# Reading a minibinder interface, variant by variant

The target is a haloacid dehalogenase-like hydrolase from Bacteria candidate phyla.

Target sequence: MKTIIFDIDGTITNMWPIEKSVLLGMLRKNTIKEIDEIYQQQTKKTYQIYNKISKEKLTQKEFYRRYNRTFLKLLINNQLPKPAKYTIVNWIISNHNLYHFVYVTGGQRLETKYVLDMLKVSKYFDFTNSLDKSNCRFAKKTGIPYKIIKRRFNNCLVITDSKNDCLGAIKTEITFIKV

Starting binder: DDFDDFDDDELQDRFDDLLDELEDEHGEALENSPRFAALTAALLASDDPKEFRRHVKDLIRELERIRRAAA

Co-folded model of the target and the binder:
């Protein structure tokens, strides 16, 4: 059975509204404009945006501990935005019996599960063999996350909207579809 | 090296942050490093999980060398 390796952000949904909500929940003041301005600079990971605005110097590990705690508070209080349903979600629903689905994302496990649950597709994904920040911190452009999946499954296809993800697939000799 | 005592997550974060920094600020120096290319290829070719930490540390050391040389 072919294994489909899905990107999340930009492919299944837009993760930024959720990440922005968590960032706002972590900061002491309303900083929506500052967050949007820094996000548009294209080079900022979420923890770097937080450190720049808060003037703290958290490591990624320290940041994501607080991020996940804040995410859970927002989830319990029903304060997270609903994820947008991108067109590929309908394809996933229609074809889940034909393929083995995993994801590879730079996002956190909690937020990834949230969006897949809200889009009603989480039951179609093999979370045990998927990669997120809880079990792989390498960027997809390095190819390392794709090598990890390729060691487990010998017939893989990457589906992503990202040129950097395609570069990673090329480095590991995995076929891709750029959407 | 200050990262000798890092756990695996901390090593991966260090590498990821250094790689992004160098691509943004010293992209030509990074592209022209045959040692970085060789170390990357060795990591991707390796099937030995016991060697993984060593490969990552070697990559971090090379990125730091490139950064120092470009400063």
């Amino acid at each position: 059975m072919k294994t489909i390796i899905f990107d999340i952000d930009g492919t299944i949904t837009n993760m930024w509204p959720i990440e922005k909500s968590v960032l706002l929940g972590m900061l002491r003041k309303n900083t929506i404009k500052e967050i949007d301005e820094i996000y548009q600079q294209q080079t900022k990971k979420t923890y770097q945006i937080y450190n720049k605005i808060s003037k703290e110097k958290l490591t990624q590990k320290e940041f994501y501990r607080r991020y996940n705690r804040t995410f859970l508070k927002l989830l319990i209080n029903n304060q997270l935005p609903k994820p947008a349903k991108y067109t590929i979600v309908n394809w996933i629903i229609s074809n889940h019996n034909l393929y083995h689905f995993v994801y590879v994302t730079g996002g956190q496990r909690l937020e990834t599960k949230y969006v897949l649950d809200m889009l009603k597709v989480s039951k179609y994904f093999d979370f045990t063999n998927s990669l997120d920040k809880s079990n792989c911190r390498f960027a997809k452009k390095t190819g390392i996350p794709y090598k990890i999946i390729k060691r487990r499954f010998n017939n893989c296809l990457v589906i992503t909207d990202s040129k950097n993800d395609c570069l990673g697939a090329i480095k590991t000799e995995i076929t891709f579809i750029k959407v | 090296d200050d990262f000798d005592d890092f756990d695996d997550d901390e090593l991966q974060d260090r590498f990821d942050d250094l790689l992004d920094e160098l691509e943004d600020e010293h992209g030509e120096a990074l592209e022209n490093s045959p040692r970085f290319a060789a170390l990357t290829a060795a990591l991707l070719a390796s099937d030995d999980p016991k060697e993984f930490r060593r490969h990552v540390k070697d990559l971090i050391r090379e990125l730091e060398r490139i950064r120092r040389a470009a400063a």

All structures and binding changes here come from computer modelling of each variant, not from measurement.

## The first helix and its neighbours

Binder E10, in helix 1, only grazes target K61, while binder Q12 packs against target R137 and F138 and hydrogen-bonds to the R137 backbone. What do E10D and Q12E do together?

Prediction: Computed affinity rises, and this variant becomes the current lead. D10 forms a salt bridge with target K61, and E12 keeps the glutamine's contacts. Elsewhere, packing grows around target G143 and I144, while polar links to target K147 are lost. The new salt bridge may explain the gain, but neither replacement is tested alone.

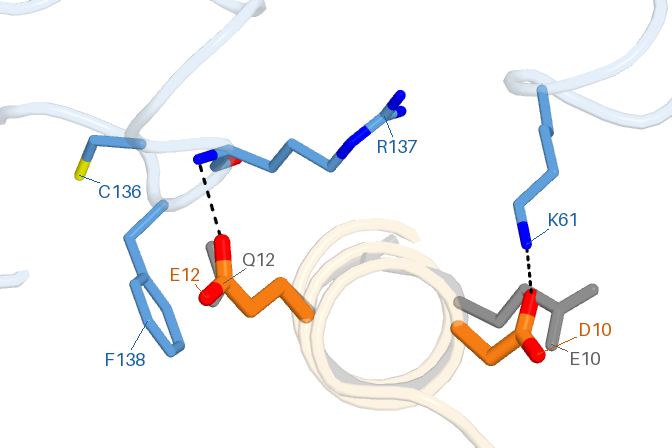
Q12E and E10D beside target K61, R137 and F138, with old side chains in gray, new ones in orange and target residues in blue. In every panel, a dashed line is a polar contact in that particular model; the text goes by what most predictions agree on, which may be fewer bonds.

Binder D16 forms a salt bridge with target K45, binder L22 has no lasting target contact, and binder F52, in helix 4, rests on target F138 and I144. How does a variant with D16N, L22V and F52Q fare?

Prediction: It is predicted to weaken binding and is set aside. N16 trades the salt bridge for packing on target F138 and hydrogen bonds to the backbone of R137 and A139. V22 stays out of contact, Q52 merely brushes target K147, and binder E12 loses hold of target R137. Giving up the ring's packing for so little is a plausible cost, though the three effects cannot be separated.

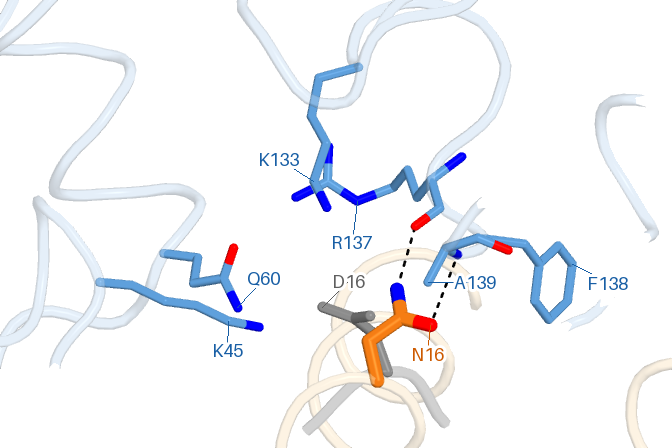
D16N with target K45, R137, F138 and A139.

In the current lead, binder E12 lies against target R137 and F138, binder D16 pairs with target K45, and binder A45, in helix 3, hardly reaches target K147. What follows from E12Q, D16N and A45R?

Prediction: The combination is predicted to be severely damaging and is dropped. The binder has no reliable placement, so there are no new contacts to explain the result. Losing two acids and adding an arginine could be unfavourable against a surface rich in lysine and arginine, but that is only a guess.

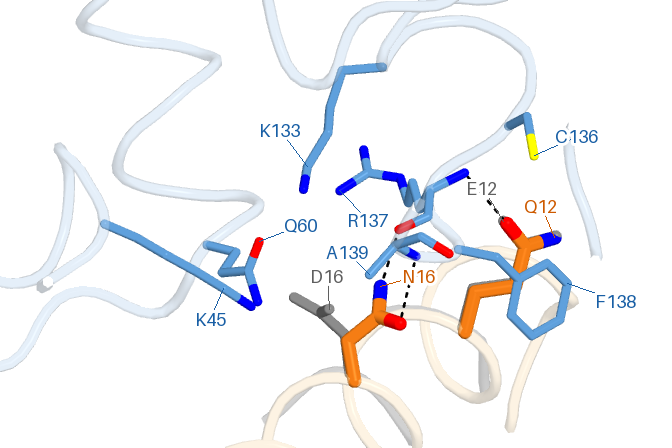
D16N and E12Q near target K45, R137, F138 and A139.

Binder D10 forms a salt bridge with target K61, and binder D20 bridges target K45 and K141. What is the effect of D10I with D20E?

Prediction: Predicted affinity falls steeply, the modelled complex becomes uncertain, and the current lead stands. Isoleucine cannot form a salt bridge, and the longer glutamate may fit poorly between the two lysines. Either could be responsible.

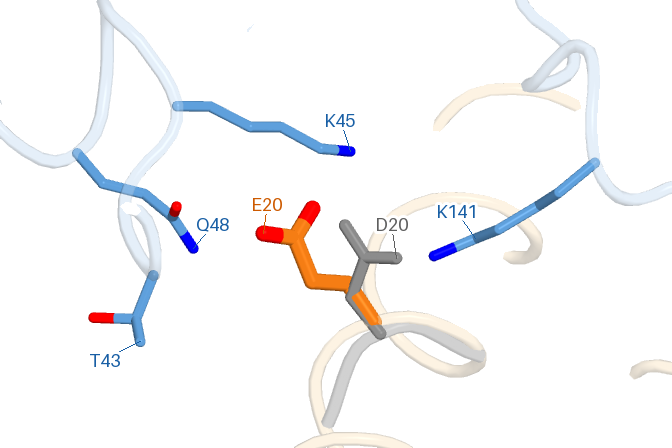
D20E with target T43, K45, Q48 and K141.

Binder E12 contacts target R137 and F138, binder F15 packs on target F138, and binder D16 pairs with target K45. What about E12Q, F15Y and D16N?

Prediction: This set is predicted to be advantageous and becomes the current lead. Q12 hydrogen-bonds to the backbone of target R137 and F138, and Y15 packs on both F138 and T142. N16 packs on target F138 and A139 and bonds to the backbone of R137 and A139. Binder L19 also gains contact with target K141.

Amide side chains can donate hydrogen bonds to backbone carbonyls, which charged carboxylates cannot, so they probably suit this exposed loop. Yet the same two amides fared badly with F15 and R45, so their value seems to depend on the surrounding sequence.

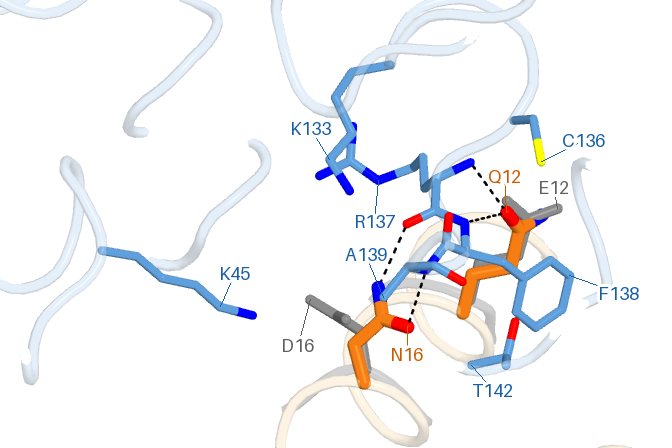
D16N and E12Q beside target K45, R137, F138, A139 and T142.

Binder N16 now hydrogen-bonds to the backbone of that target loop, and binder E23 packs against target K141 and forms a salt bridge with it. What happens with N16L and E23R?

Prediction: The predicted effect is strongly negative, and neither replacement is kept. No dependable binding geometry emerges. Leucine cannot supply the amide's hydrogen bonds, and arginine would put a positive charge beside a lysine, so both may contribute.

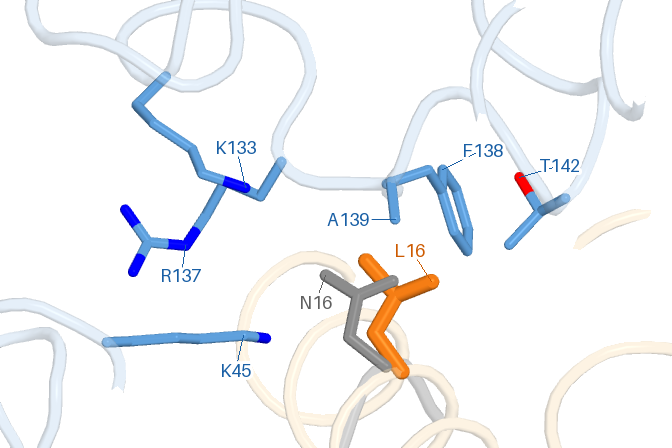
N16L, overlaid on the current lead's pose, with target R137, F138, A139 and T142.

## Around the loop between helices 3 and 4

Binder D47, in this loop, forms a salt bridge with target R151. How does D47Y compare?

Prediction: It is predicted to be harmful, so the aspartate stays. The tyrosine packs against target R151, but the salt bridge is gone, as is the backbone hydrogen bond from binder S46 to that arginine. Charge pairing appears to be worth more here than contact with a ring.

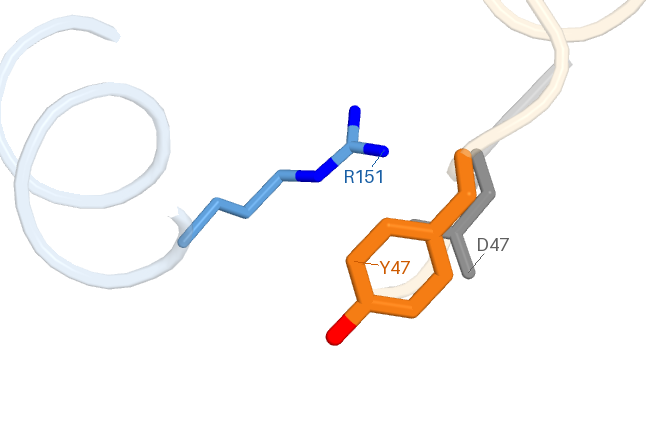
D47Y next to target R151.

Binder K57, in helix 4, makes no sustained contact with the target. What does K57I do?

Prediction: The replacement is predicted to be tolerated, with about the same affinity, and is not carried forward. The isoleucine is also out of contact, which probably explains the indifference. Hydrogen bonds from binder D17 to target Y47 and from binder S46 to target R151 disappear without evident cost.

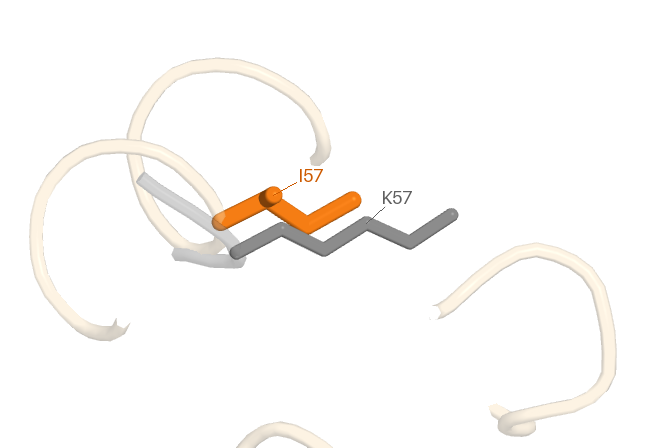
K57I, with no target residue near enough to be drawn.

Binder S46, in the loop, makes backbone hydrogen bonds with target K147 and R151. What is expected of S46V?

Prediction: Valine is predicted to strengthen binding and joins the current lead. It keeps the bond to target K147, loses the one to R151 and adds nothing, so the contacts do not explain the gain. A branched side chain might restrict the loop to a useful shape.

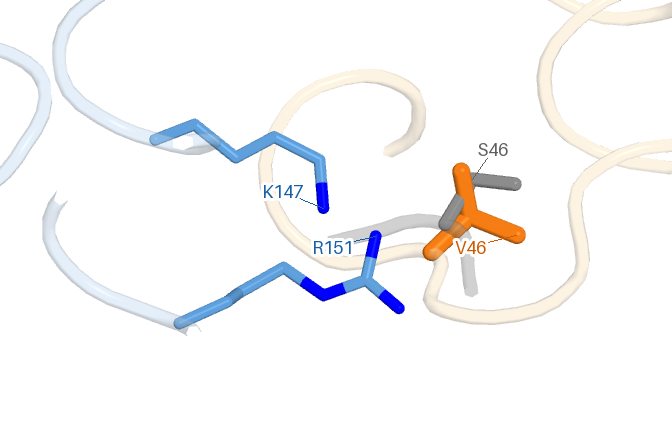
S46V with target K147 and R151.

## Across both sides of the interface

Binder D5, in the opening loop, has no regular target partner, whereas binder F52 packs on target F138, I144 and K147. How do D5A and F52Q perform?

Prediction: Modelled affinity falls, and the variant is discarded. A5 remains out of contact, and Q52 keeps only target F138. Binder Q12 also loses its hydrogen bonds to the target backbone. Both variants with Q52 fare worse, which suggests that glutamine gives up packing without compensation, although it is never tested alone.

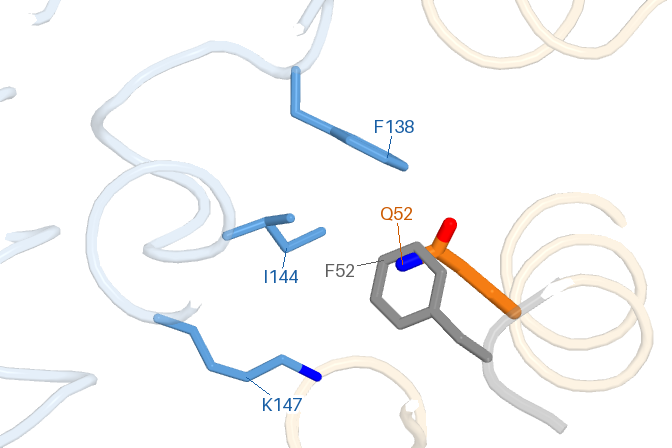
F52Q with target F138, I144 and K147.

Binder N16 bonds to the backbone of target R137 and A139, and binder E23 pairs with target K141. What results from N16A and E23K?

Prediction: The pair is predicted to weaken binding greatly and is not adopted. The model finds no convincing position for the binder. As with N16L and E23R, the amide is removed and the charge facing target K141 is reversed. The likely causes are the same, and they remain entangled.

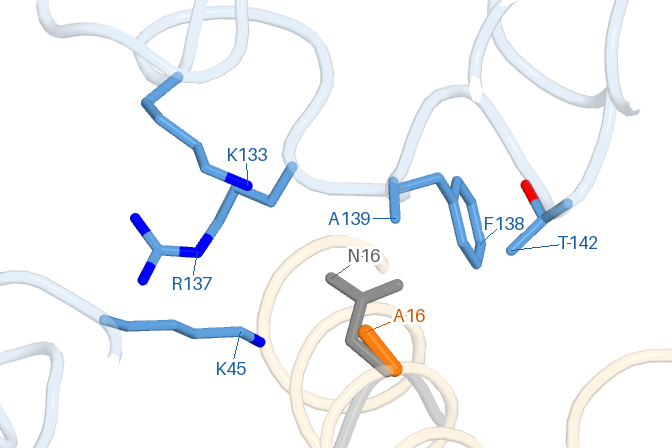
N16A, overlaid on the current lead's pose, with target R137, F138, A139 and T142.

Binder E23 lies against target K141, and binder L43, in helix 3, packs on target I144. What do E23L and L43D bring?

Prediction: A very harmful effect is predicted, with no trustworthy docking, and the current lead is unchanged. One replacement removes a salt bridge and the other puts a charge against a hydrophobic side chain. Each plausibly mismatches its partner.

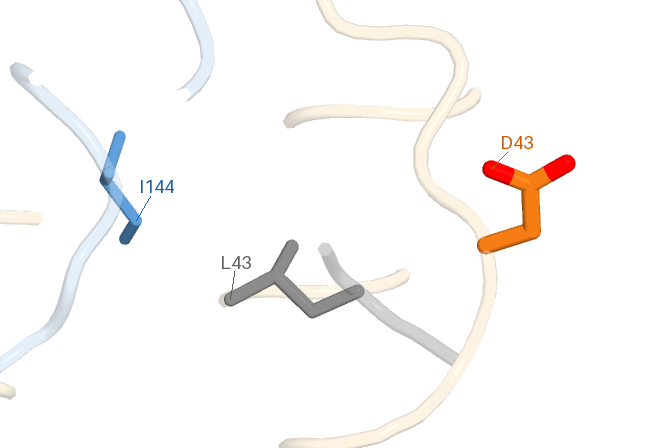
L43D, overlaid on the current lead's pose, beside target I144.

Binder A45 is at the edge of contact with target K147, and binder H55, in helix 4, has no consistent target contact. How do A45R and H55L fare?

Prediction: Together they are predicted to be helpful, and both enter the current lead. R45 still only skims target K147 and L55 stays out of contact, so the contacts offer no explanation. An effect on the binder's own fold is possible. The earlier loss with R45 evidently does not extend to every background.

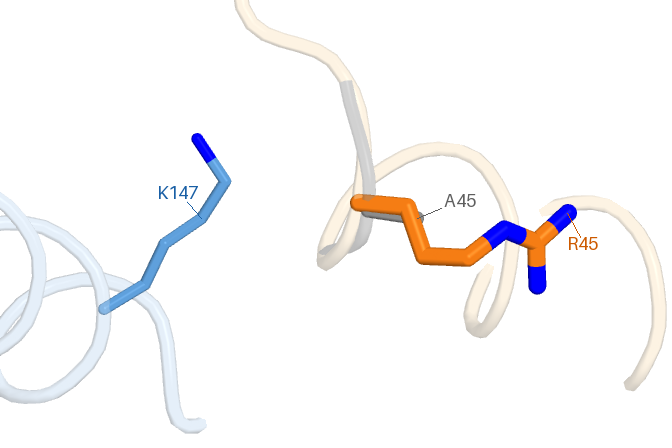
A45R near target K147.

Binder D17, in helix 1, forms a salt bridge with target K45 and a hydrogen bond with target Q60, while binder L43 rests on target I144. What is the outcome of D17S with L43P?

Prediction: Expected affinity falls sharply, and the variant is left behind. S17 holds no lasting contact, and P43 leaves target I144 and only glances off K147 and R151. Serine lacks the charge to pair with lysine, and proline may distort helix 3, so either could account for the loss.

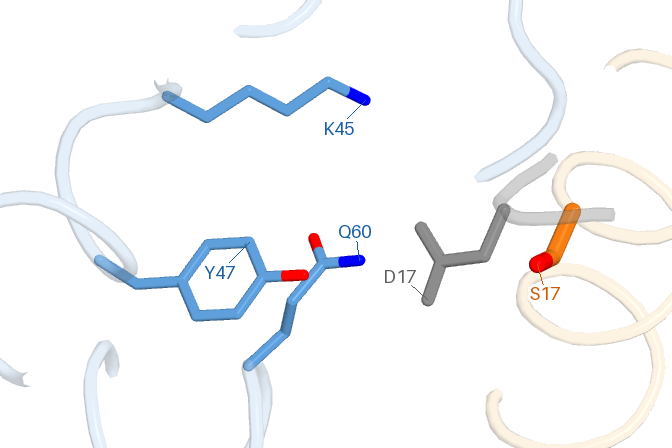
D17S with target K45, Y47 and Q60.

Binder F52 packs against target F138 and I144. What does F52E do?

Prediction: The predicted effect is positive, and the replacement is kept. E52 leaves target I144 but still packs on F138 and forms a salt bridge with K147. Binder L43 gains a backbone hydrogen bond to target K147, while binder Q12 loses its bond to F138. Glutamate and glutamine are nearly the same size, so the charge is probably what repays the loss of the ring.

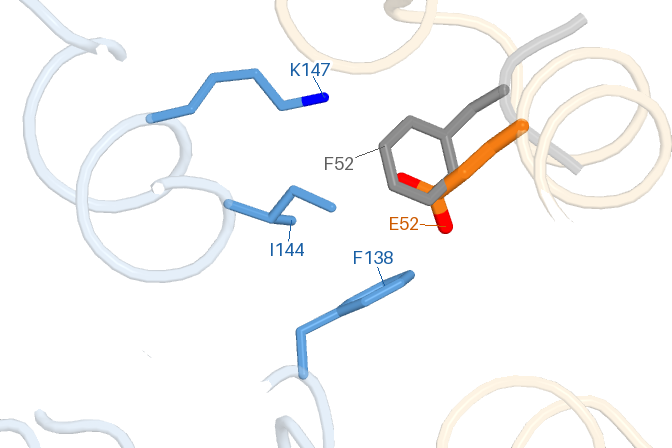
F52E with target F138, I144 and K147.

## The whole interface

The F52E variant is the best design overall, with a confidently modelled interface and much stronger predicted binding than the start. It carries E10D, F15Y, D16N, A45R, S46V, F52E and H55L, with position 12 back at glutamine.

Final binder: DDFDDFDDDDLQDRYNDLLDELEDEHGEALENSPRFAALTAALLRVDDPKEERRLVKDLIRELERIRRAAA

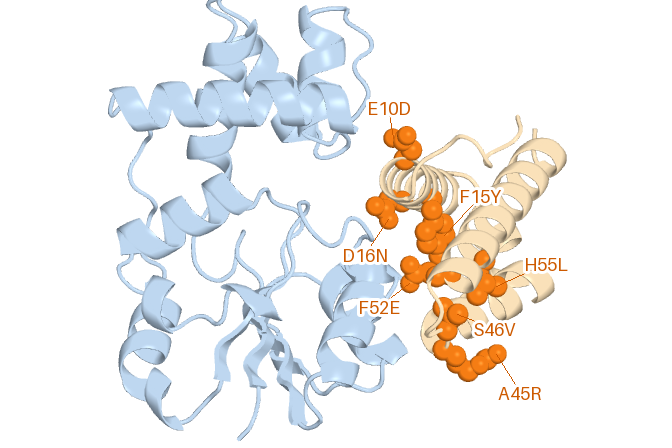
The final complex, with the target in pale blue, the binder in pale orange and side chains that differ from the start as orange spheres.

The predictions favor acids facing this target's basic residues. Binder D7 and D10 meet target K61, D13 meets R137, D17 and D20 meet K45, and D20 and E23 meet K141. On the other side, binder E52 pairs with target K147 and binder D47 with target R151. Only those last two are tested by single replacements.

At the target loop from R137 to A139, the predictions favor binder Q12 and N16, whose amides bond to the backbone, in combination with Y15 packing on target F138 and T142. Binder L43 and V56 supply hydrophobic contact with target I144 and F138, respectively. Valine is preferred to serine at binder position 46, while position 57 accepts either lysine or isoleucine.

The predictions disfavor tyrosine at binder position 47. With less certainty, because the replacements come in groups, they also argue against D10I with D20E, leucine or alanine at 16, serine at 17, a basic or hydrophobic residue at 23, aspartate or proline at 43, and glutamine at 52.